Side-chain recognition in a minibinder against Streptomyces chorismate mutase

A phenylalanine sits where a loop turns into a helix on the surface of Streptomyces chorismate mutase, the target, in a nonpolar patch bordered by arginines. The binder is a helical protein of 87 residues. All structures and binding effects described here are computed, not measured.

Target sequence: MTRTADNASRIDQEREAIDTLDAHIIELLAQRAQVSSRIQKIRTDAGGPRTVFSREMEILARYRDGLGECGAQIAMNVLKLCRGAGALQPVAARPGGVAS

Starting binder: MLEKLDKKVKKLNRKKEKVVAQYTTDEGLELIDTALWHAFNATGYAKDAKKSGKFNEKKMRKKLRKAQKAHRKLKKTLKKIKKRAAQ

The predicted pose of the binder on its target:
């Protein structure tokens, strides 16, 4: 019975699953940044504010509620990405996107 | 005391909203990040303290002071941006 070799194989399988998930997370973050860029443009074209502080507070609360304090830290970086990097390339032609 | 400090945090958050709304360029984005984080921490602490009944006044005041400092920096930088734009 080769318990160590079995464990290495199981770890490799789980690492492949992680890599797949990370690819999807990256795709979704890029899509979110593009949606945020379009919202910022709509708001500024209408004479409104580029950034809505109360909305960002709600987003932080949502991430904390779902993922705990680490989730709030993740959301801080998601918002930073989306505020300052509206030039991210769209992901390959797939349906998707999340509201900002 | 908790309610009094919580009201101060809420009032400060509304003031921050108005200041942040006046930022139209990429200048000051790091200050907005800092202001958001400290506002969230102060607001969250007050919420948690109300639910738990555990309140540390010194901790709450420290979070409020950090939020106030971030707000002052936002106002100061916005004034500089507006002054340059008027030249």
């Amino acid at each position: 019975m080769t318990r160590t070799a079995d464990n290495a194989s199981r770890i490799d399988q789980e690492r492949e699953a992680i890599d797949t998930l990370d690819a999807h997370i990256i795709e979704l973050l890029a899509q979110r940044a593009q949606v945020s860029s379009r919202i910022q443009k709509i708001r500024t074209d209408a004479g409104g504010p580029r950034t809505v502080f109360s909305r960002e507070m709600e987003i932080l609360a949502r991430y904390r509620d779902g993922l705990g304090e680490c989730g709030a830290q993740i959301a801080m970086n998601v918002l930073k990405l989306c505020r300052g990097a509206g030039a991210l390339q769209p992901v390959a032609a797939r349906p998707g996107g999340v509201a900002s | 005391m908790l309610e009094k400090l919580d009201k101060k945090v809420k009032k400060l958050n509304r003031k921050k909203e108005k200041v942040v709304a006046q930022y139209t360029t990429d200048e000051g984005l790091e200050l907005i990040d800092t202001a958001l984080w400290h506002a969230f921490n102060a607001t969250g602490y007050a919420k948690d303290a109300k639910k738990s009944g555990k309140f540390n006044e010194k901790k709450m005041r420290k979070k409020l002071r950090k939020a106030q400092k971030a707000h002052r920096k936002l106002k100061k930088t916005l004034k500089k941006i507006k002054k340059r734009a008027a030249q």

Each step makes changes to the binder and is compared with the parent sequence, the best design up to that point.

1. L36Q with D48N leaves a weaker predicted binder. In the parent's second helix, L36 lies against target F53, E56, M57, L60 and M76, while binder D48 forms a salt bridge with target R64. The variant has no reliable pose, but a polar amide in a greasy site and the loss of a charge pair are both plausible costs. The parent sequence stands.

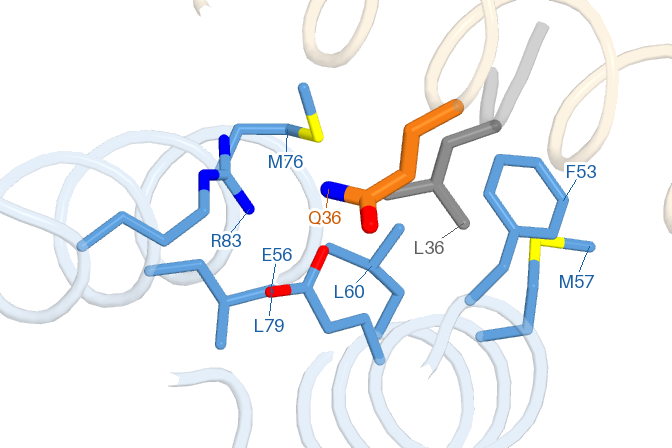
L36Q beside target F53, M57, L60 and M76, with the old side chain gray, the new one orange and target residues blue. In every panel, a dashed line is a polar contact in that particular model; the text goes by what most predictions agree on, which may be fewer bonds.

2. For W37Y with F40V, the computed verdict is destabilizing for binding. On the second helix, binder W37 covers target A72, Q73 and M76, and binder F40 meets target M57, L60, A61, R64 and A72. Smaller side chains probably cover this surface less well, although the variant cannot be placed with confidence. Neither change is kept.

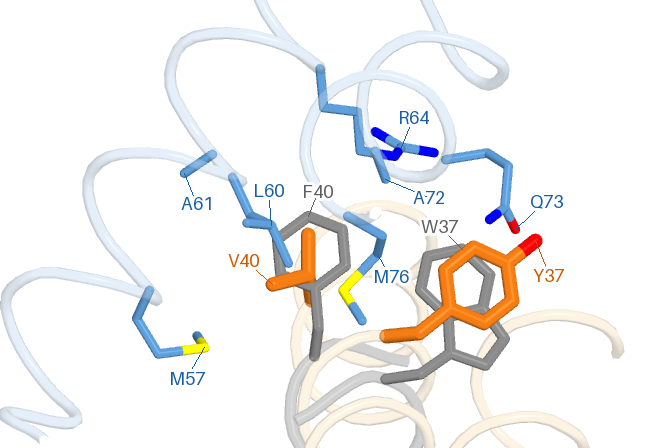
W37Y and F40V with target M57, L60, R64, A72, Q73 and M76.

3. With L29M and G44A, the predicted grip on the target tightens greatly. Binder L29 rests on target R83, which M29 only grazes, and binder position 44 brushes target R64 both before and after. These contacts do not explain the gain. Alanine may steady the second helix better than glycine, but neither change is tested alone. Both enter the parent sequence.

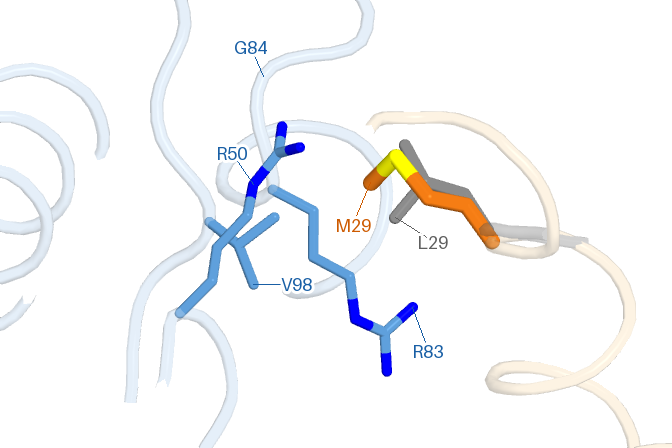
L29M with target R50, R83, G84 and V98.

4. Computationally, the binder carrying D26E and D33Y compares very unfavorably with the parent sequence, which is retained. Binder D26, in the loop, pairs with target R50, and binder D33, in the second helix, with target R83. Glutamate lengthens one acid and tyrosine replaces the other with a bulky neutral ring. Either could upset the pairing, though no dependable pose shows how.

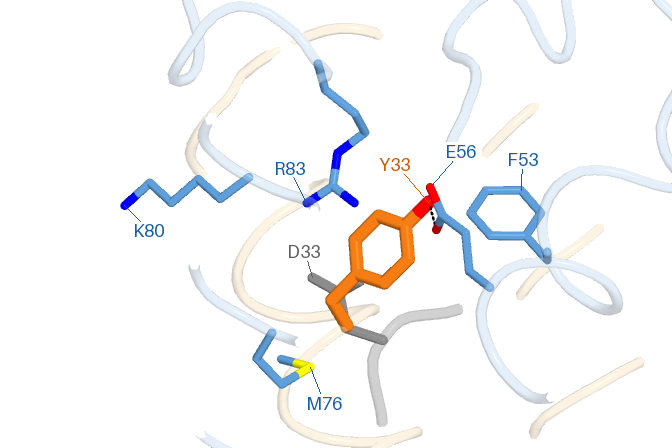
D33Y with target M76, K80 and R83.

5. W37M with F40R is predicted to make a much weaker binder and is set aside. The parent's rings lie over target L60, A61, R64, A72, Q73 and M76, whereas the variant's placement is uncertain. As in step 2, lost aromatic surface is a likely cost, and arginine could also bring positive charge close to target R64.

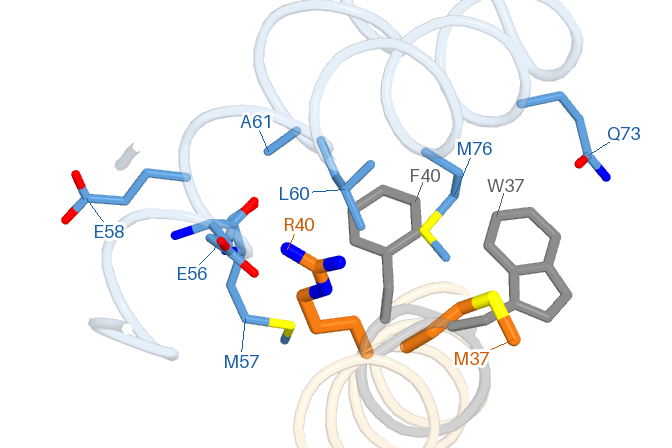
W37M and F40R, laid onto the earlier design's pose, with target M57, L60, A61, Q73 and M76.

6. The modelled verdict on N13I with E17W, both in the first helix, is strongly destabilizing for binding. Binder N13 only skims target F53 and M57. Binder E17 lies against target V52, F53 and S54, hydrogen bonding to the backbone of F53 and S54 and to the S54 side chain. Tryptophan cannot accept such bonds, which may explain the result, but no trustworthy pose emerges. Both changes are dropped.

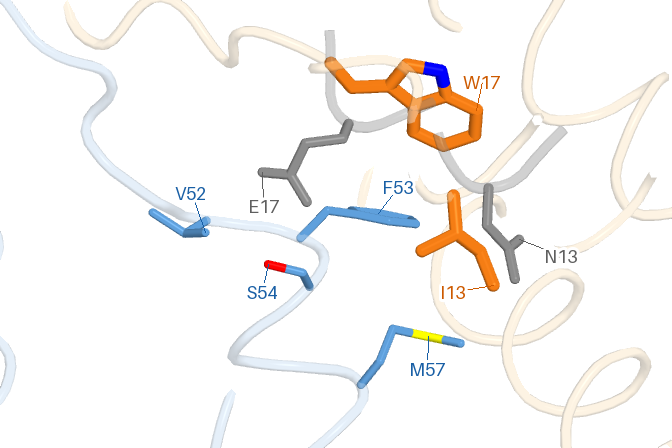
N13I and E17W with target V52, F53, S54 and M57.

7. The computed grip of the variant with K16R and E17Q loosens sharply. Binder R16 touches target F53 as lysine does. Binder Q17 bonds to the backbone of target T51 and F53, giving up the bonds to S54. Binder L36 also loses target M57, and binder A39 loses target F53. A carboxylate seems to suit the start of this target helix better than an amide, though R16 may share the blame. The parent sequence stays.

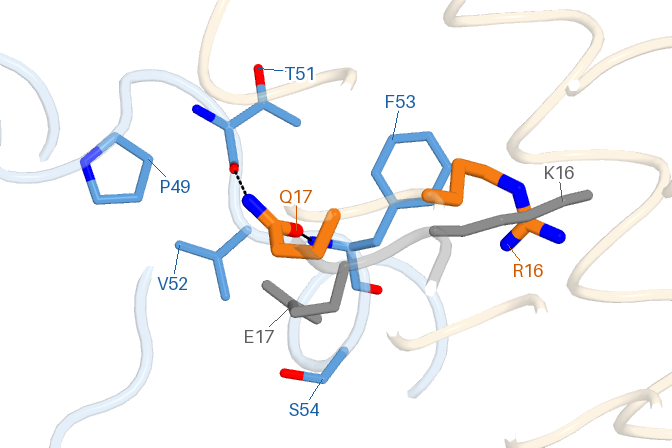
K16R and E17Q with target T51, V52, F53 and S54.

8. In the calculation, A21L with D33A binds far less favorably than the parent sequence and is not kept. In the first helix, binder L21 meets target P49 just as alanine does. Binder A33 forfeits the salt bridge to target R83 and scarcely reaches target M76. Binder A44 gains contact with target R64, but binder E17 leaves target V52, and binder T25 loses its backbone hydrogen bond to target R50. The lost polar links may outweigh the added packing.

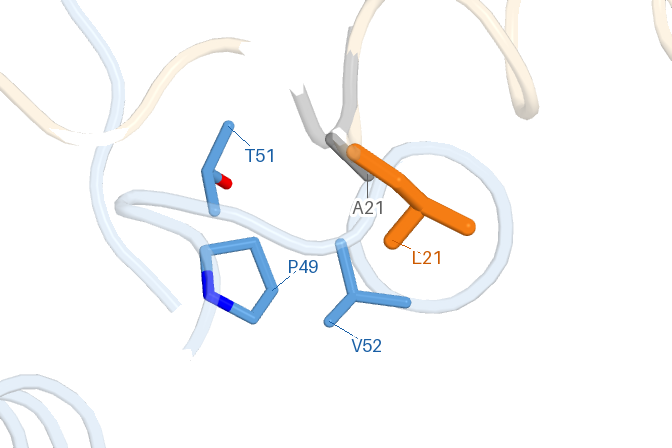
A21L with target P49, T51 and V52.

9. L36E alone leaves a far weaker predicted binder, with no well-defined pose. Binder L36 nestles among target F53, E56, M57, L60 and M76. A carboxylate there would have to shed water in largely nonpolar surroundings and sit beside the like charge of target E56, which probably accounts for the loss. Leucine is retained.

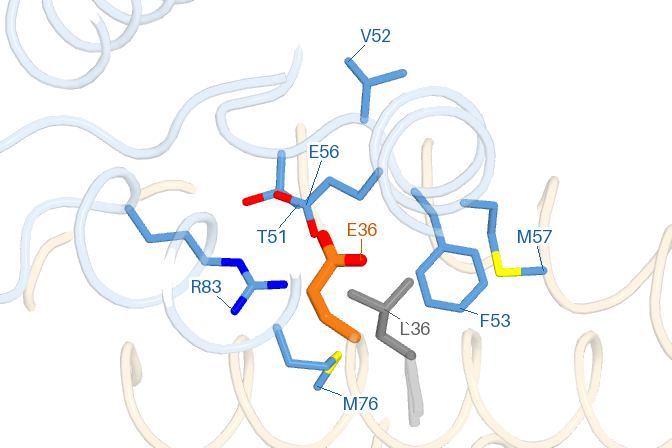
L36E, laid onto the earlier design's pose, with target F53, E56, M57 and M76.

10. For M29Q with L31N, the predicted verdict is stabilizing for binding. Where binder M29 only grazes target R83, Q29 rests against it and hydrogen bonds to target R50. Binder position 31 makes no lasting target contact in either form. Binder A44 settles against target R64, while binder E17 loses target V52. An amide plausibly suits the neighboring arginines, but its share of the gain is not isolated. Both changes join the parent sequence.

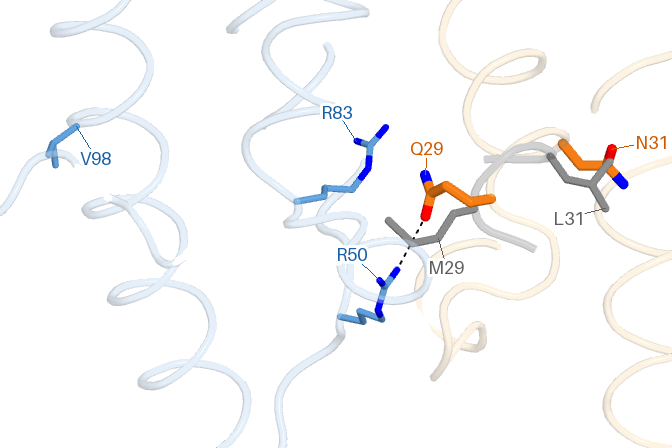
M29Q and L31N with target R50, R83 and V98.

11. The modelled grip of the T25P variant loosens. In the binder's loop, proline presses on target R50, which threonine touches only lightly here, but the hydrogen bond from binder Q29 to that arginine disappears. The added packing appears to be a poor trade for the polar link, and threonine stays.

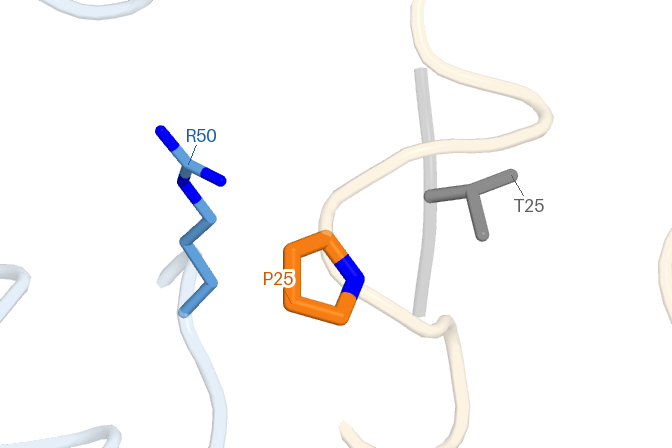
T25P with target R50.

12. Computationally, the binder carrying K16E compares favorably with the parent sequence. Both lysine and glutamate lie against target F53, so the contacts leave the gain unexplained. Reversing the charge may suit a site bordered by arginines, acting at longer range. E16 is carried forward.

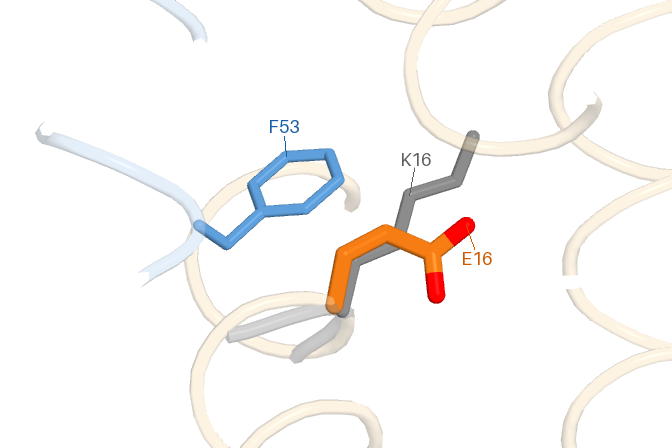
K16E with target F53.

13. E16F is expected to leave a much weaker binder. The new ring still meets target F53, as binder N13 now does, but binder E17 loses its hydrogen bonds to target F53 and S54, and binder D48 comes near the like charge of target E69. The ring seems to win packing at the expense of the adjacent polar anchor. E16 remains.

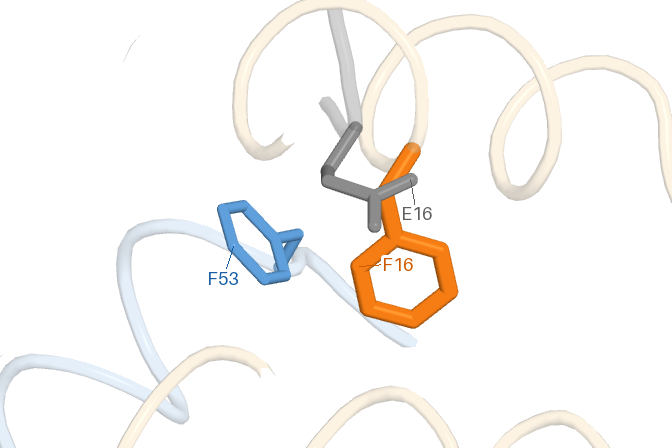
E16F with target F53.

14. The computed verdict on Q29M with A44M is roughly neutral for binding. Binder M29 lies against target R50, replacing glutamine's hydrogen bond to it and contact with target R83. Binder M44 meets target R64 as alanine does, and binder A21 gains contact with target P49. New packing may offset the lost bond. The parent sequence is unchanged.

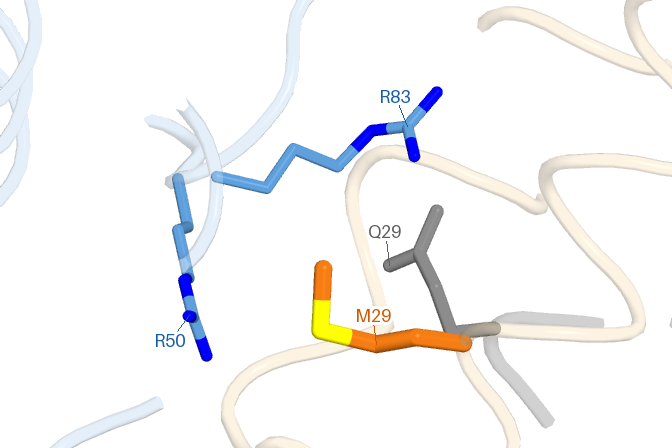
Q29M with target R50 and R83.

15. With Q29E and L36R, the predicted grip loosens greatly. Binder E29 gives up target R50 and R83 and just brushes A85. Binder R36 keeps target F53 and pairs with E56, but loses target M57, L60 and M76 and approaches the positive R83. The binder shifts, and its E17 loses the hydrogen bonds to target F53 and S54. A new salt bridge apparently cannot repay these losses, and neither change is adopted.

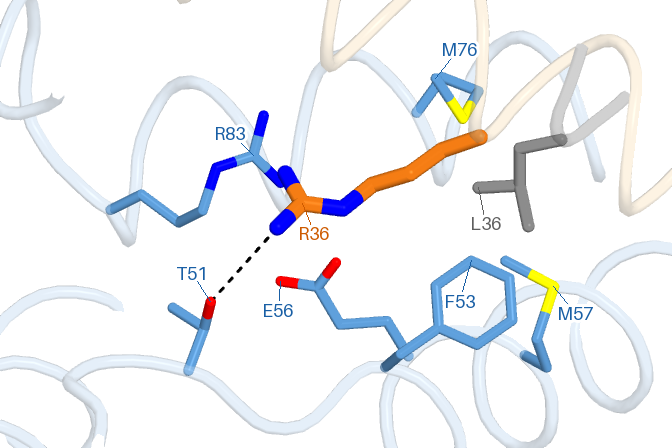
L36R, with the old binder laid onto the new pose, beside target F53, E56, M57, M76 and R83.

16. In the model, A39F with D48W binds less favorably than the parent sequence and is not retained. In the second helix, binder F39 touches target F53 and M57, as alanine already does. Binder W48 loses the salt bridge to target R64 and finds no stable partner. Binder F40 also loses target M57, and binder A44 loses target R64. Crowding, the missing charge or both could be responsible.

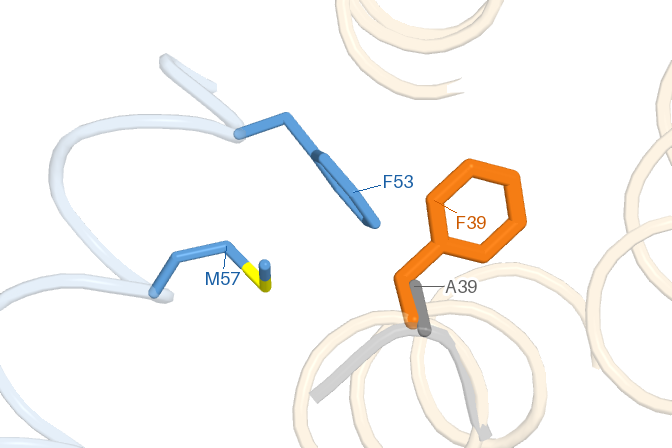
A39F with target F53 and M57.

The best design overall is that of step 12. It carries K16E, L29Q, L31N and G44A relative to the start and is predicted to bind far better, with a confidently modelled interface.

Final binder: MLEKLDKKVKKLNRKEEKVVAQYTTDEGQENIDTALWHAFNATAYAKDAKKSGKFNEKKMRKKLRKAQKAHRKLKKTLKKIKKRAAQ

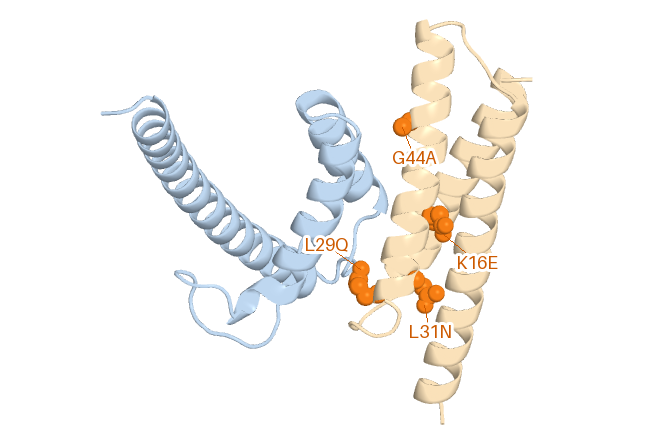
The final complex, with the target pale blue, the binder pale orange and side chains that differ from the start as orange spheres.

The predictions favor a nonpolar center on the binder's second helix: leucine at 36 against target F53, M57, L60 and M76, with aromatic W37 and F40 beside it. Binder V20, A39 and T43 complete the packing around target F53 and M57. At the edges, they favor binder E17 hydrogen bonding to target F53 and S54, and binder D33 and D48 pairing with target R83 and R64 respectively. Glutamate is preferred to lysine or phenylalanine at binder position 16. Binder Q29, N31 and A44 belong to the best design, although methionines at 29 and 44 together do about as well. Only positions 16, 25 and 36 are tested singly, so the other preferences are less certain.

The predictions disfavor charge at binder position 36, proline at 25, replacing the aromatic pair and removing the acids that meet the target's arginines. They also weigh against added bulk that gains packing while disturbing a neighboring hydrogen bond.